# Mutating an antibody Fv against a DUF1971 protein

The target was a DUF1971 domain-containing protein from Erythrobacteraceae, or possibly one domain of it.

Target sequence: MSEARLKTYRQIGPFDETSLPAGLLAEHRLKPGTWGRLEMIAGAVMLVWDDEAGGRERLSAGDIARIPPQRPHHLEPEGPFTLSIAFQRPA

Starting Fv, with the heavy chain (HC) and light chain (LC) each numbered sequentially: VH: QVQLVQSGAEVRKPGASTKVSCKASGYTITDHDIHWVRQAPGQGLEWMGIILPSIGYTTYAQKLQGRVTMTRDTSTSTVYMELSSLRSEDTAVYYCAREEIFDDDLSQPLAYWGQGTLVTVSS VL: QSVLTQPSSVSGTPGQRVTISCSGSSSIFRNHPMNWYQQLPGTAPKLLIYGNNNRLSGVPDRFSGSKSGTSASLAISGLQSEDEADYYCAADLQGDNPLVFGGGTKLTVL

Here is the predicted structure of the unmutated complex.
């Protein structure tokens, strides 16, 4: 599905280092058909891909990351931060 | 107010199928995911699977894969669970339960439950 | 056998404080929030606690949840006869098997 046809069905945050749900710091994945839109407001976090393809993406203020369904990942904070998350599904 | 109303009790023979309905009211069914949980007499709760009514996607418990099918009809605000090739150990109360969304939590707890549907499998 | 282990039974007398434990392996349990359900005889389960320690609206404040390491606890203070029920912990393990229940604990109020 193209991202152009995604609709936000849930918005959470903003979170900082004291309020971020602990599950985001451990390996997890989104439900089938569900995308994440992570928006960095302040500071930085590392988005780490936990599948065999791997990869790490540093996200800082103003960055937006798209997280595809079912792909294992977690966040690693790099100091103080503020971020928000939208969950999206096909319209 | 949110309510999940399930279809009535059923008696089935081994090898048959059962299809349980769960009609949602008090909210838009595509806004929340629905789980199915069963409980054999005197036993604990066993997760069966989840359906995402907005898109019709499903994930099933590994031990039930191949025997369970979950579907939805958004026009009637109803989800269905069908279990085939029934065995005596499938005798249980079957519950639908709505996943709740809390702003400060990603655990996806089950805040609203149907009344349960007893399915008895006997020869 | 459940990945979440609960004692099969716990008992207490009215007015006392009881705890119900729930434990699992560190590789699964550590970062997954714990929810707690109460099931009165002949009824559907009822959510009491979500996200380790958040009471659902309408749940009495004598119910509380906590989590430490690979163990979680439901505490019931001021035990009352209507608290006699089965109690289940549950965790969202994420991925392909997203929800698991503990085996359940029967609480008897003596």
């Amino acid at each position: 599905m193209s991202e152009a046809r995604l609709k936000t069905y849930r918005q959470i945050g903003p979170f900082d280092e004291t309020s971020l749900p602990a599950g985001l710091l451990a390996e997890h994945r989104l439900k089938p058909g569900t995308w994440g839109r992570l928006e960095m407001i302040a500071g930085a976090v590392m988005l780490v891909w936990d599948d065999e393809a791997g990869g790490r993406e540093r996200l800082s203020a103003g960055d937006i990351a798209r997280i595809p369904p079912q792909r294992p990942h977690h966040l690693e904070p790099e100091g103080p931060f503020t971020l928000s998350i939208a969950f999206q599904r096909p319209a | 107010q949110v309510q999940l109303v399930q279809s009535g009790a059923e008696v089935r023979k081994p090898g048959a199928s059962t299809k349980v309905s769960c009609k949602a009211s008090g909210y838009t069914i595509t806004d929340h995911d629905i789980h199915w949980v069963r409980q054999a007499p005197g036993q604990g709760l066993e997760w069966m699977g989840i359906i995402l009514p907005s898109i019709g996607y499903t994930t099933y418990a590994q031990k039930l894969q191949g025997r369970v099918t979950m579907t939805r009809d958004t026009s009637t605000s109803t989800v269905y669970m069908e279990l085939s090739s029934l065995r005596s150990e499938d005798t249980a109360v079957y519950y639908c339960a709505r996943e709740e969304i809390f702003d400060d939590d990603l655990s996806q707890p089950l805040a609203y439950w149907g009344q349960g549907t007893l399915v008895t499998v006997s020869s | 056998q459940s990945v979440l282990t609960q004692p099969s039974s716990v008992s207490g007398t009215p007015g006392q404080r009881v705890t119900i434990s729930c434990s699992g392996s560190s590789s699964i349990f550590r970062n997954h929030p714990m929810n707690w359900y109460q099931q009165l005889p002949g009824t559907a389960p009822k959510l009491l606690i979500y996200g380790n320690n958040n009471r659902l609206s309408g749940v009495p404040d004598r119910f509380s949840g906590s989590k430490s390491g690979t163990s979680a606890s439901l505490a019931i203070s001021g035990l009352q006869s209507e608290d006699e029920a089965d109690y289940y912990c549950a965790a969202d393990l994420q991925g392909d098997n997203p929800l698991v229940f503990g085996g359940g604990t029967k609480l008897t109020v003596l």

All structures, and all verdicts on whether binding rose, fell or held steady, came from computation and not from measurement.

1. The first mutant changed HC Ile101 to Phe in CDR-H3, where the isoleucine lay against target Arg10. This was predicted to strengthen binding, and the mutant became the template. The phenylalanine kept Arg10 and also reached target Tyr9, probably because a broad ring covers more of this strand than a branched aliphatic group does. Nearby, HC Leu106 traded target Phe87 for Gly23, while HC Leu52 lost target Lys31 and HC Ser54 lost its hydrogen bond to target Arg89.

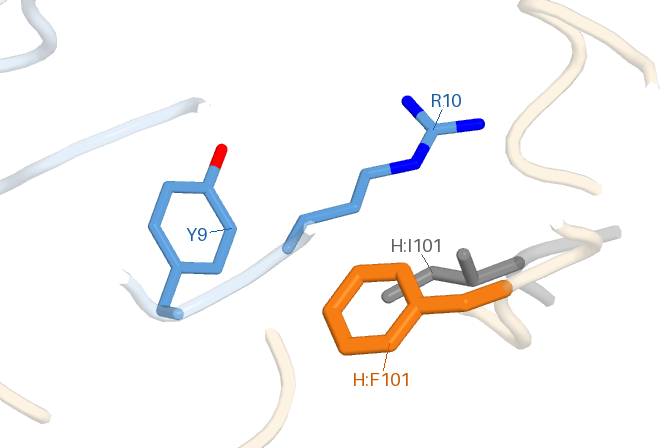
HC Ile101 to Phe beside target Tyr9 and Arg10, with the old side chain gray, the new one orange and target residues blue. These views use one predicted model apiece and draw its polar contacts as dashes; the discussion ignores those that don't recur across predictions.

2. Next came HC Leu52 to Glu, LC Asn31 to Met and LC Asp96 to Gln. In the template, Leu52 of CDR-H2 rested on target Arg89, Asn31 of CDR-L1 touched target Ala26, and Asp96 of CDR-L3 formed a salt bridge with target Arg29. The combination was predicted to be strongly deleterious and was discarded. The Fv could not be placed reliably, so there were no new contacts to read. Glutamate might seem a natural partner for Arg89, but it could also have crowded like charge near HC Asp33, which already paired with that arginine.

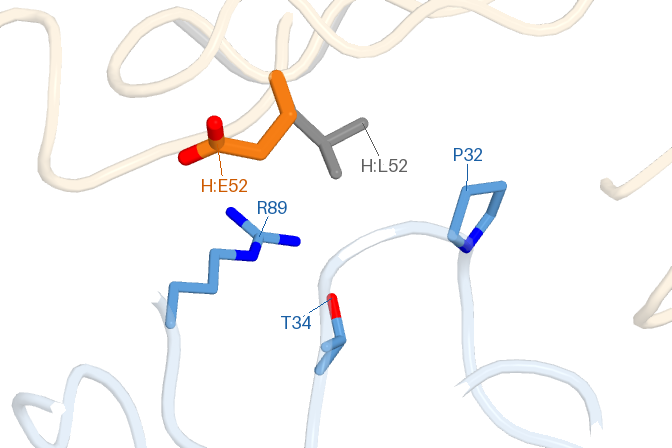
HC Leu52 to Glu, overlaid on the template, with target Pro32, Thr34 and Arg89.

3. This mutant combined HC Leu52 to Thr, HC Tyr57 to Ser and LC Asn31 to Gln. The original residues met target Arg89, the Pro32–Gly33 loop and Ala26, respectively. Predicted binding weakened sharply, and the template stayed. No dependable complex emerged. Shrinking both CDR-H2 side chains plausibly removed the surface that cradled the loop and the arginine, although the LC mutation may also have contributed.

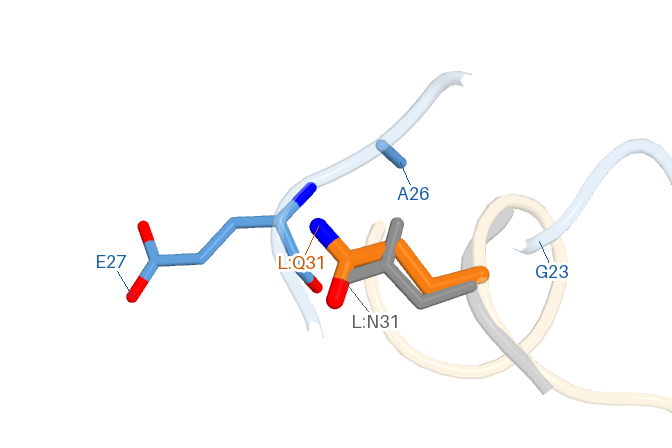
LC Asn31 to Gln, overlaid on the template, with target Gly23, Ala26 and Glu27.

4. HC Leu52 to Val was tried with HC Gln108 to Met and LC Arg30 to Met. Besides the leucine's contact with target Arg89, Gln108 touched target Arg10 and hydrogen-bonded to target Lys31, and Arg30 lay against target Ala26. The prediction was a large loss of binding, so none was kept. The binding mode was again unresolved. Methionine cannot match glutamine as a hydrogen-bond partner for lysine, and valine has less reach than leucine. Every mutant lacking Leu52 had fared badly, which suggested that it mattered, but it was never changed alone.

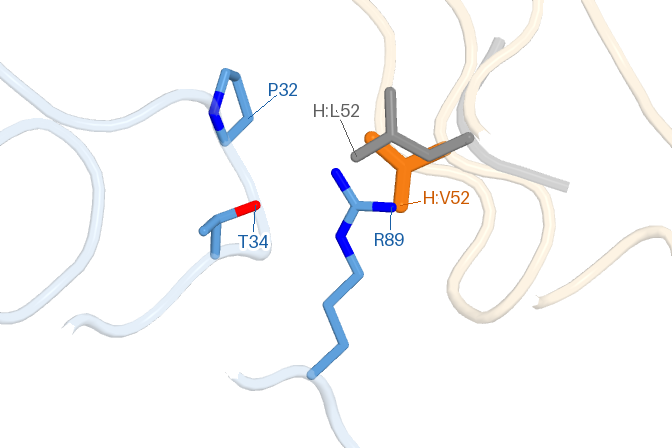
HC Leu52 to Val near target Pro32, Thr34 and Arg89.

5. The mutations here were HC Asp105 to Val, LC Asn31 to Ser and LC Asp96 to Pro. Asp105 had a backbone-mediated hydrogen bond with target Arg10, Asn31 contacted target Ala26, and Asp96 paired with target Arg29. Together they were predicted to weaken binding and were dropped. The Fv shifted, with Val105 settling on target Pro21 and Leu24, Ser31 only grazing target Gly23 and Ala26, and Pro96 making no lasting contact. The new hydrophobic packing apparently did not make up for the lost polar contacts and the displacement.

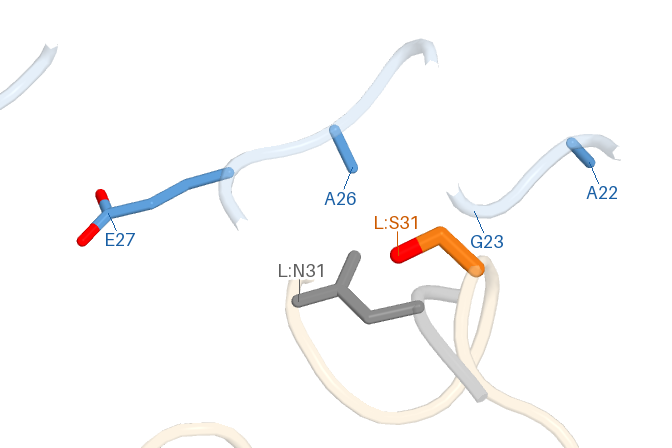
LC Asn31 to Ser with target Ala22, Gly23, Ala26 and Glu27.

6. LC Leu99 to Ala shortened a CDR-L3 residue that had no persistent contact with the target. The mutation was predicted to be neutral, and the template was retained. Alanine stayed clear of the target too, which probably explains the tolerance. Elsewhere, gains and losses seemed to cancel: HC Ser54, Phe101 and Asp103 picked up target Arg89, Phe87 and Ile12, respectively, while HC Asp105 lost its bond to Arg10 and HC Leu106 left Gly23.

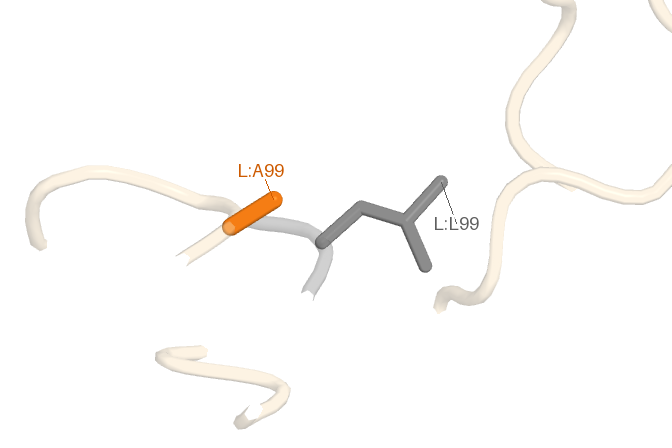
LC Leu99 to Ala, with no target residue close enough to be drawn.

7. This mutant carried HC Phe101 to Asp, HC Leu106 to Tyr and LC Asp96 to Gln. Phe101 covered target Tyr9 and Arg10, and Asp96 paired with target Arg29. Leu106 sat among target Pro21, Gly23 and Leu24, with a backbone-mediated hydrogen bond to Arg10. The set was predicted to be severely deleterious and went no further. No credible docking was found. Aspartate offers little packing surface and tyrosine may have been too large for the leucine's site, so both hydrophobic anchors of CDR-H3 could have been lost at once.

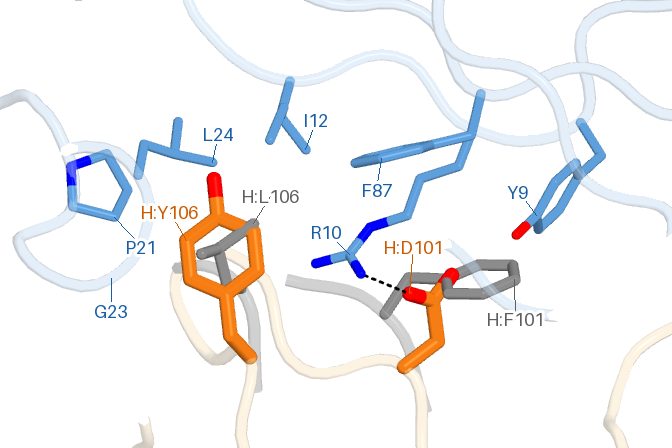
HC Leu106 to Tyr and HC Phe101 to Asp with target Tyr9, Arg10, Ile12, Pro21, Gly23, Leu24 and Phe87.

8. HC Phe101 to Val, made alone, replaced the ring lying on target Tyr9 and Arg10. Binding was predicted to weaken, so phenylalanine stayed. Valine reached only Arg10, and the surrounding contacts largely reverted to those of the starting design, including the hydrogen bond from HC Ser54 to target Arg89. Taken with the first mutant, this suggested that the position was better filled by a phenyl ring than by a smaller, β-branched side chain.

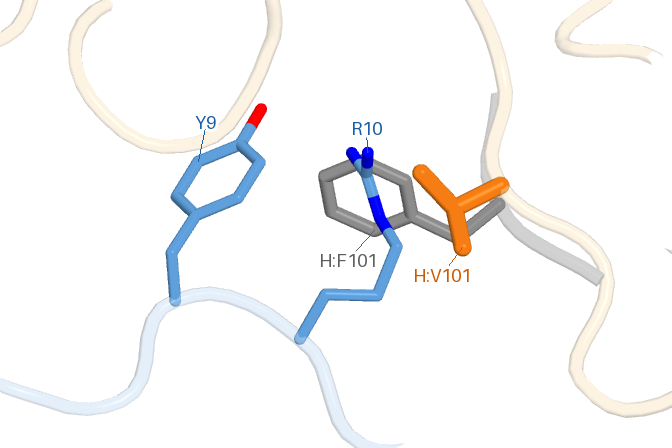
HC Phe101 to Val beside target Tyr9 and Arg10.

9. HC Asp103 to Ser was paired with LC Asn31 to Lys. The aspartate shared a main-chain hydrogen bond with target Gly13, and the asparagine touched target Ala26. The pair was predicted to be beneficial and formed the new template. The Fv moved, bringing HC Ser103 and Phe101 against target Ile12 and LC Lys31 just within reach of target Glu27. HC Leu52 and Ser54 regained target Lys31 and Arg89, respectively, while HC Asp105 and Gln108 lost their hydrogen bonds and HC Leu106 left target Gly23. A small neutral residue may suit Ile12 better than a carboxylate does, and lysine complements Glu27, but the two effects could not be separated.

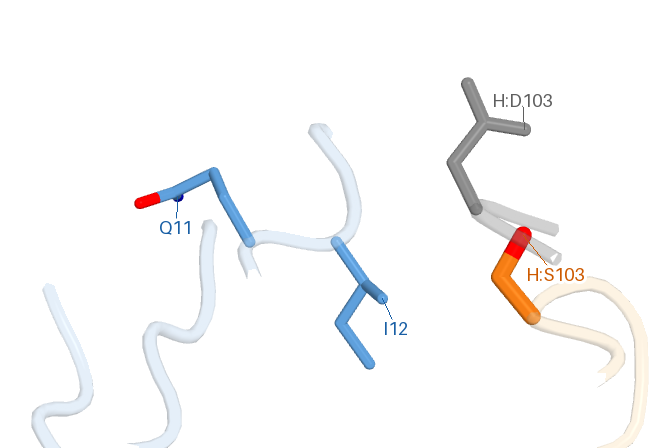
HC Asp103 to Ser next to target Gln11 and Ile12.

10. LC Asp96 to Gly removed the side chain that lay against target Arg29 and formed a salt bridge with it. Predicted binding was essentially unchanged, and the aspartate was kept. Glycine made no sustained contact, and HC Leu52 slipped off target Lys31. The ion pair was apparently worth little, as is common when water competes for the charges. That made Asp96 a less likely culprit in mutants 2, 5 and 7, although the substitutions and template differed there.

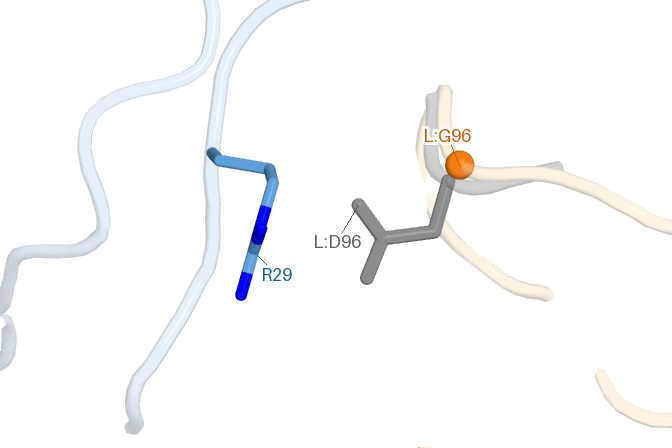
LC Asp96 to Gly near target Arg29.

11. HC Ile34 to Met, HC Ser54 to Asn and LC Arg30 to Gly were introduced together. In this template, only Ser54 engaged the target consistently, through its hydrogen bond to Arg89. The mutant was predicted to strengthen binding and took over as the template. Asn54 preserved that bond, while Met34 and Gly30 stayed off the target. HC Leu106 recovered target Gly23 and HC Gln108 its hydrogen bond to target Lys31, a residue that HC Leu52 no longer touched. The mutated residues' own contacts did not explain the gain, which may have come from a subtle reseating of the loops.

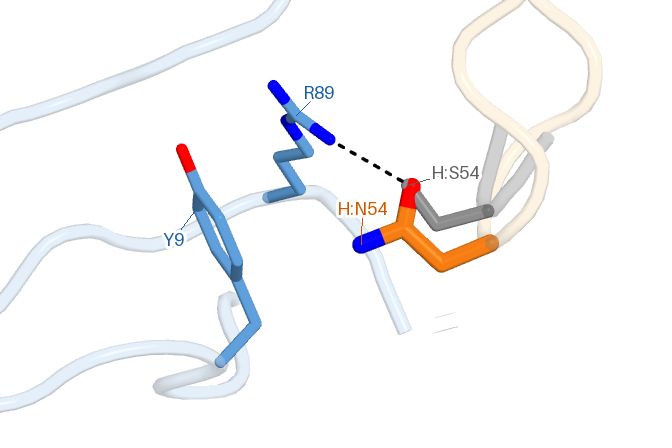
HC Ser54 to Asn with target Tyr9 and Arg89.

12. HC Phe102 to Tyr added a hydroxyl to a CDR-H3 residue that by now had no regular contact with the target. This was predicted to be neutral and was not adopted. The tyrosine found no partner on the target either, so the hydroxyl presumably had little to contribute. The only other difference was that HC Leu106 lost target Gly23.

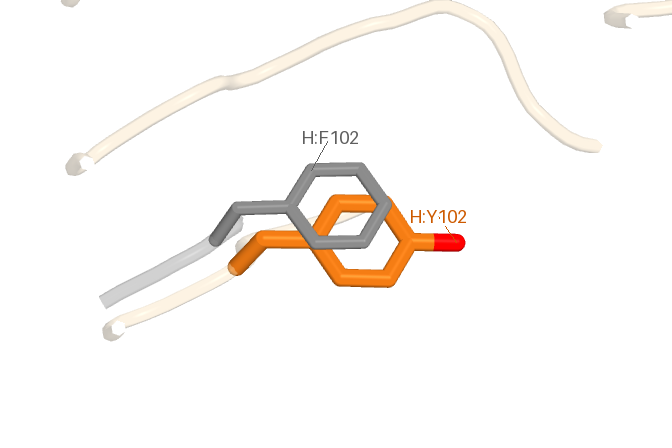
HC Phe102 to Tyr, with no target residue near enough to appear.

13. The next mutant joined HC Asp33 to Gly, HC Ile50 to Leu and HC Leu106 to Ile. Asp33 of CDR-H1 formed salt bridges with target Lys31 and Arg89, Ile50 brushed the same lysine, and Leu106 contacted target Pro21, Gly23 and Leu24. A steep fall in binding was predicted, leaving the template in place. The Fv had no well-defined position on the target. Removing the carboxylate shared by both basic residues was the likeliest cause, though β-branching at position 106 may also have spoiled the fit.

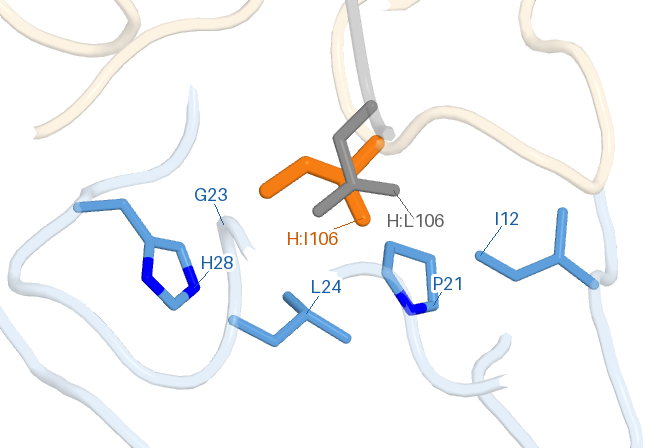
HC Leu106 to Ile among target Ile12, Pro21, Gly23, Leu24 and His28.

14. HC Asn54 to Asp was combined with HC Phe101 to Trp and HC Ser103 to Phe. Asn54 hydrogen-bonded to target Arg89, Phe101 now lay on target Arg10, Ile12 and Phe87, and Ser103 touched Ile12. These mutations were predicted to be highly deleterious and were set aside. Asp54 gained a salt bridge to Arg89 and Phe103 still met Ile12, while Trp101 kept Arg10 and Phe87 but lost Ile12. The contacts hardly accounted for so large a drop, but two enlarged side chains may have crowded this part of CDR-H3.

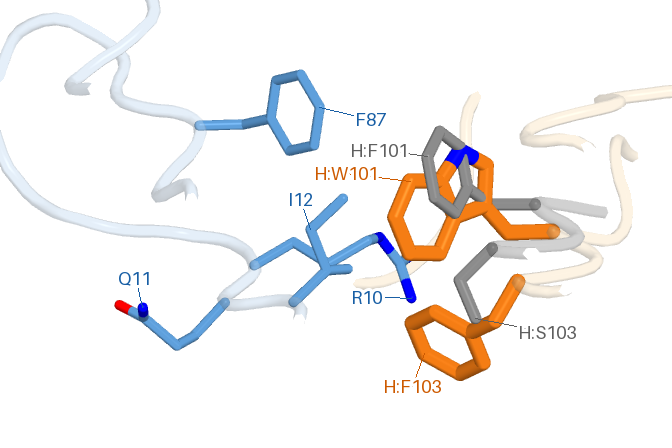
HC Phe101 to Trp and HC Ser103 to Phe with target Arg10, Gln11, Ile12 and Phe87.

15. HC Asn54 to Met replaced the amide that hydrogen-bonded to target Arg89. The prediction was neutral, and asparagine remained. Methionine stretched across target Lys7, Tyr9 and Arg89, while HC Leu106 lost target Gly23. The wider packing seemed to compensate for the missing hydrogen bond.

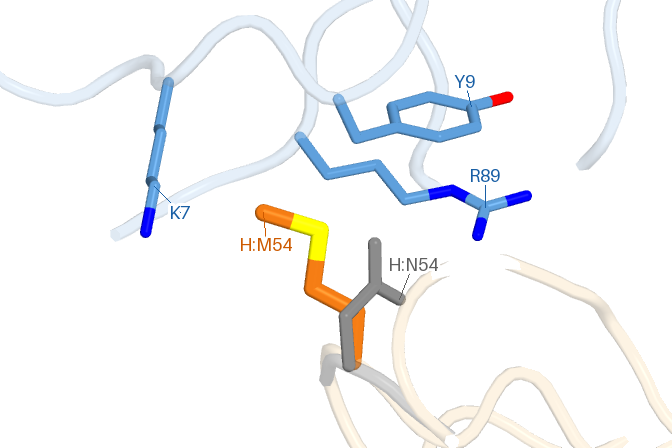
HC Asn54 to Met with target Lys7, Tyr9 and Arg89.

The best design overall was mutant 11, which carried HC Met34, Asn54, Phe101 and Ser103 together with LC Gly30 and Lys31. It was predicted to bind far better than the starting Fv, although its modelled interface was only moderately certain.

Final sequence: VH: QVQLVQSGAEVRKPGASTKVSCKASGYTITDHDMHWVRQAPGQGLEWMGIILPNIGYTTYAQKLQGRVTMTRDTSTSTVYMELSSLRSEDTAVYYCAREEFFSDDLSQPLAYWGQGTLVTVSS VL: QSVLTQPSSVSGTPGQRVTISCSGSSSIFGKHPMNWYQQLPGTAPKLLIYGNNNRLSGVPDRFSGSKSGTSASLAISGLQSEDEADYYCAADLQGDNPLVFGGGTKLTVL

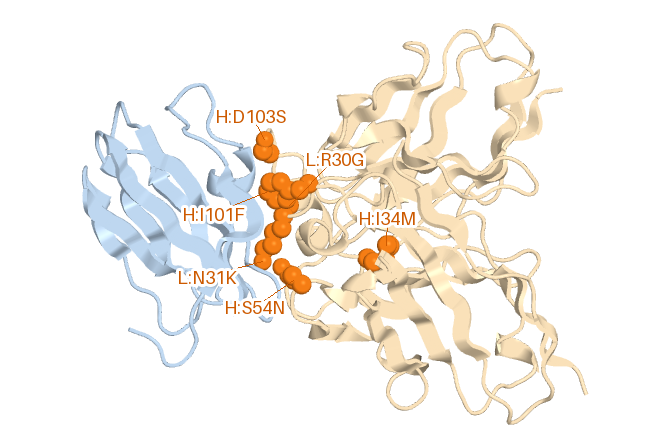
The final complex, with the target pale blue, the binder pale orange and the side chains that differ from the start shown as orange spheres.

The predictions favored a binder that met this target's basic residues with acidic and polar groups, mostly from the heavy chain. HC Asp33 paired with target Lys31 and Arg89, and HC Glu99 and Gln108 also engaged that lysine. HC Leu52 and Ile55 lay along Arg89, with HC Tyr57 on target Pro32. HC position 54 accepted either a hydrogen-bonding asparagine or a longer methionine. At the edge, LC Lys31 formed a salt bridge with target Glu27 in the final model.

In CDR-H3, the predictions favored hydrophobic side chains of the proper size. The clearest case was HC Phe101, which outperformed both isoleucine and valine and ended up against target Arg10, Ile12 and Phe87. A small serine at HC 103 sat beside Ile12, and HC Leu106 fitted against target Pro21, Gly23 and Leu24. The substitutions tried alone at HC 102, LC 96 and LC 99 made little difference.

The predictions argued against shrinking HC Phe101. With less certainty, because these mutations came only in combination, they also argued against removing HC Asp33, replacing HC Leu52, Tyr57, Leu106 or Gln108, and enlarging HC positions 101 and 103 together.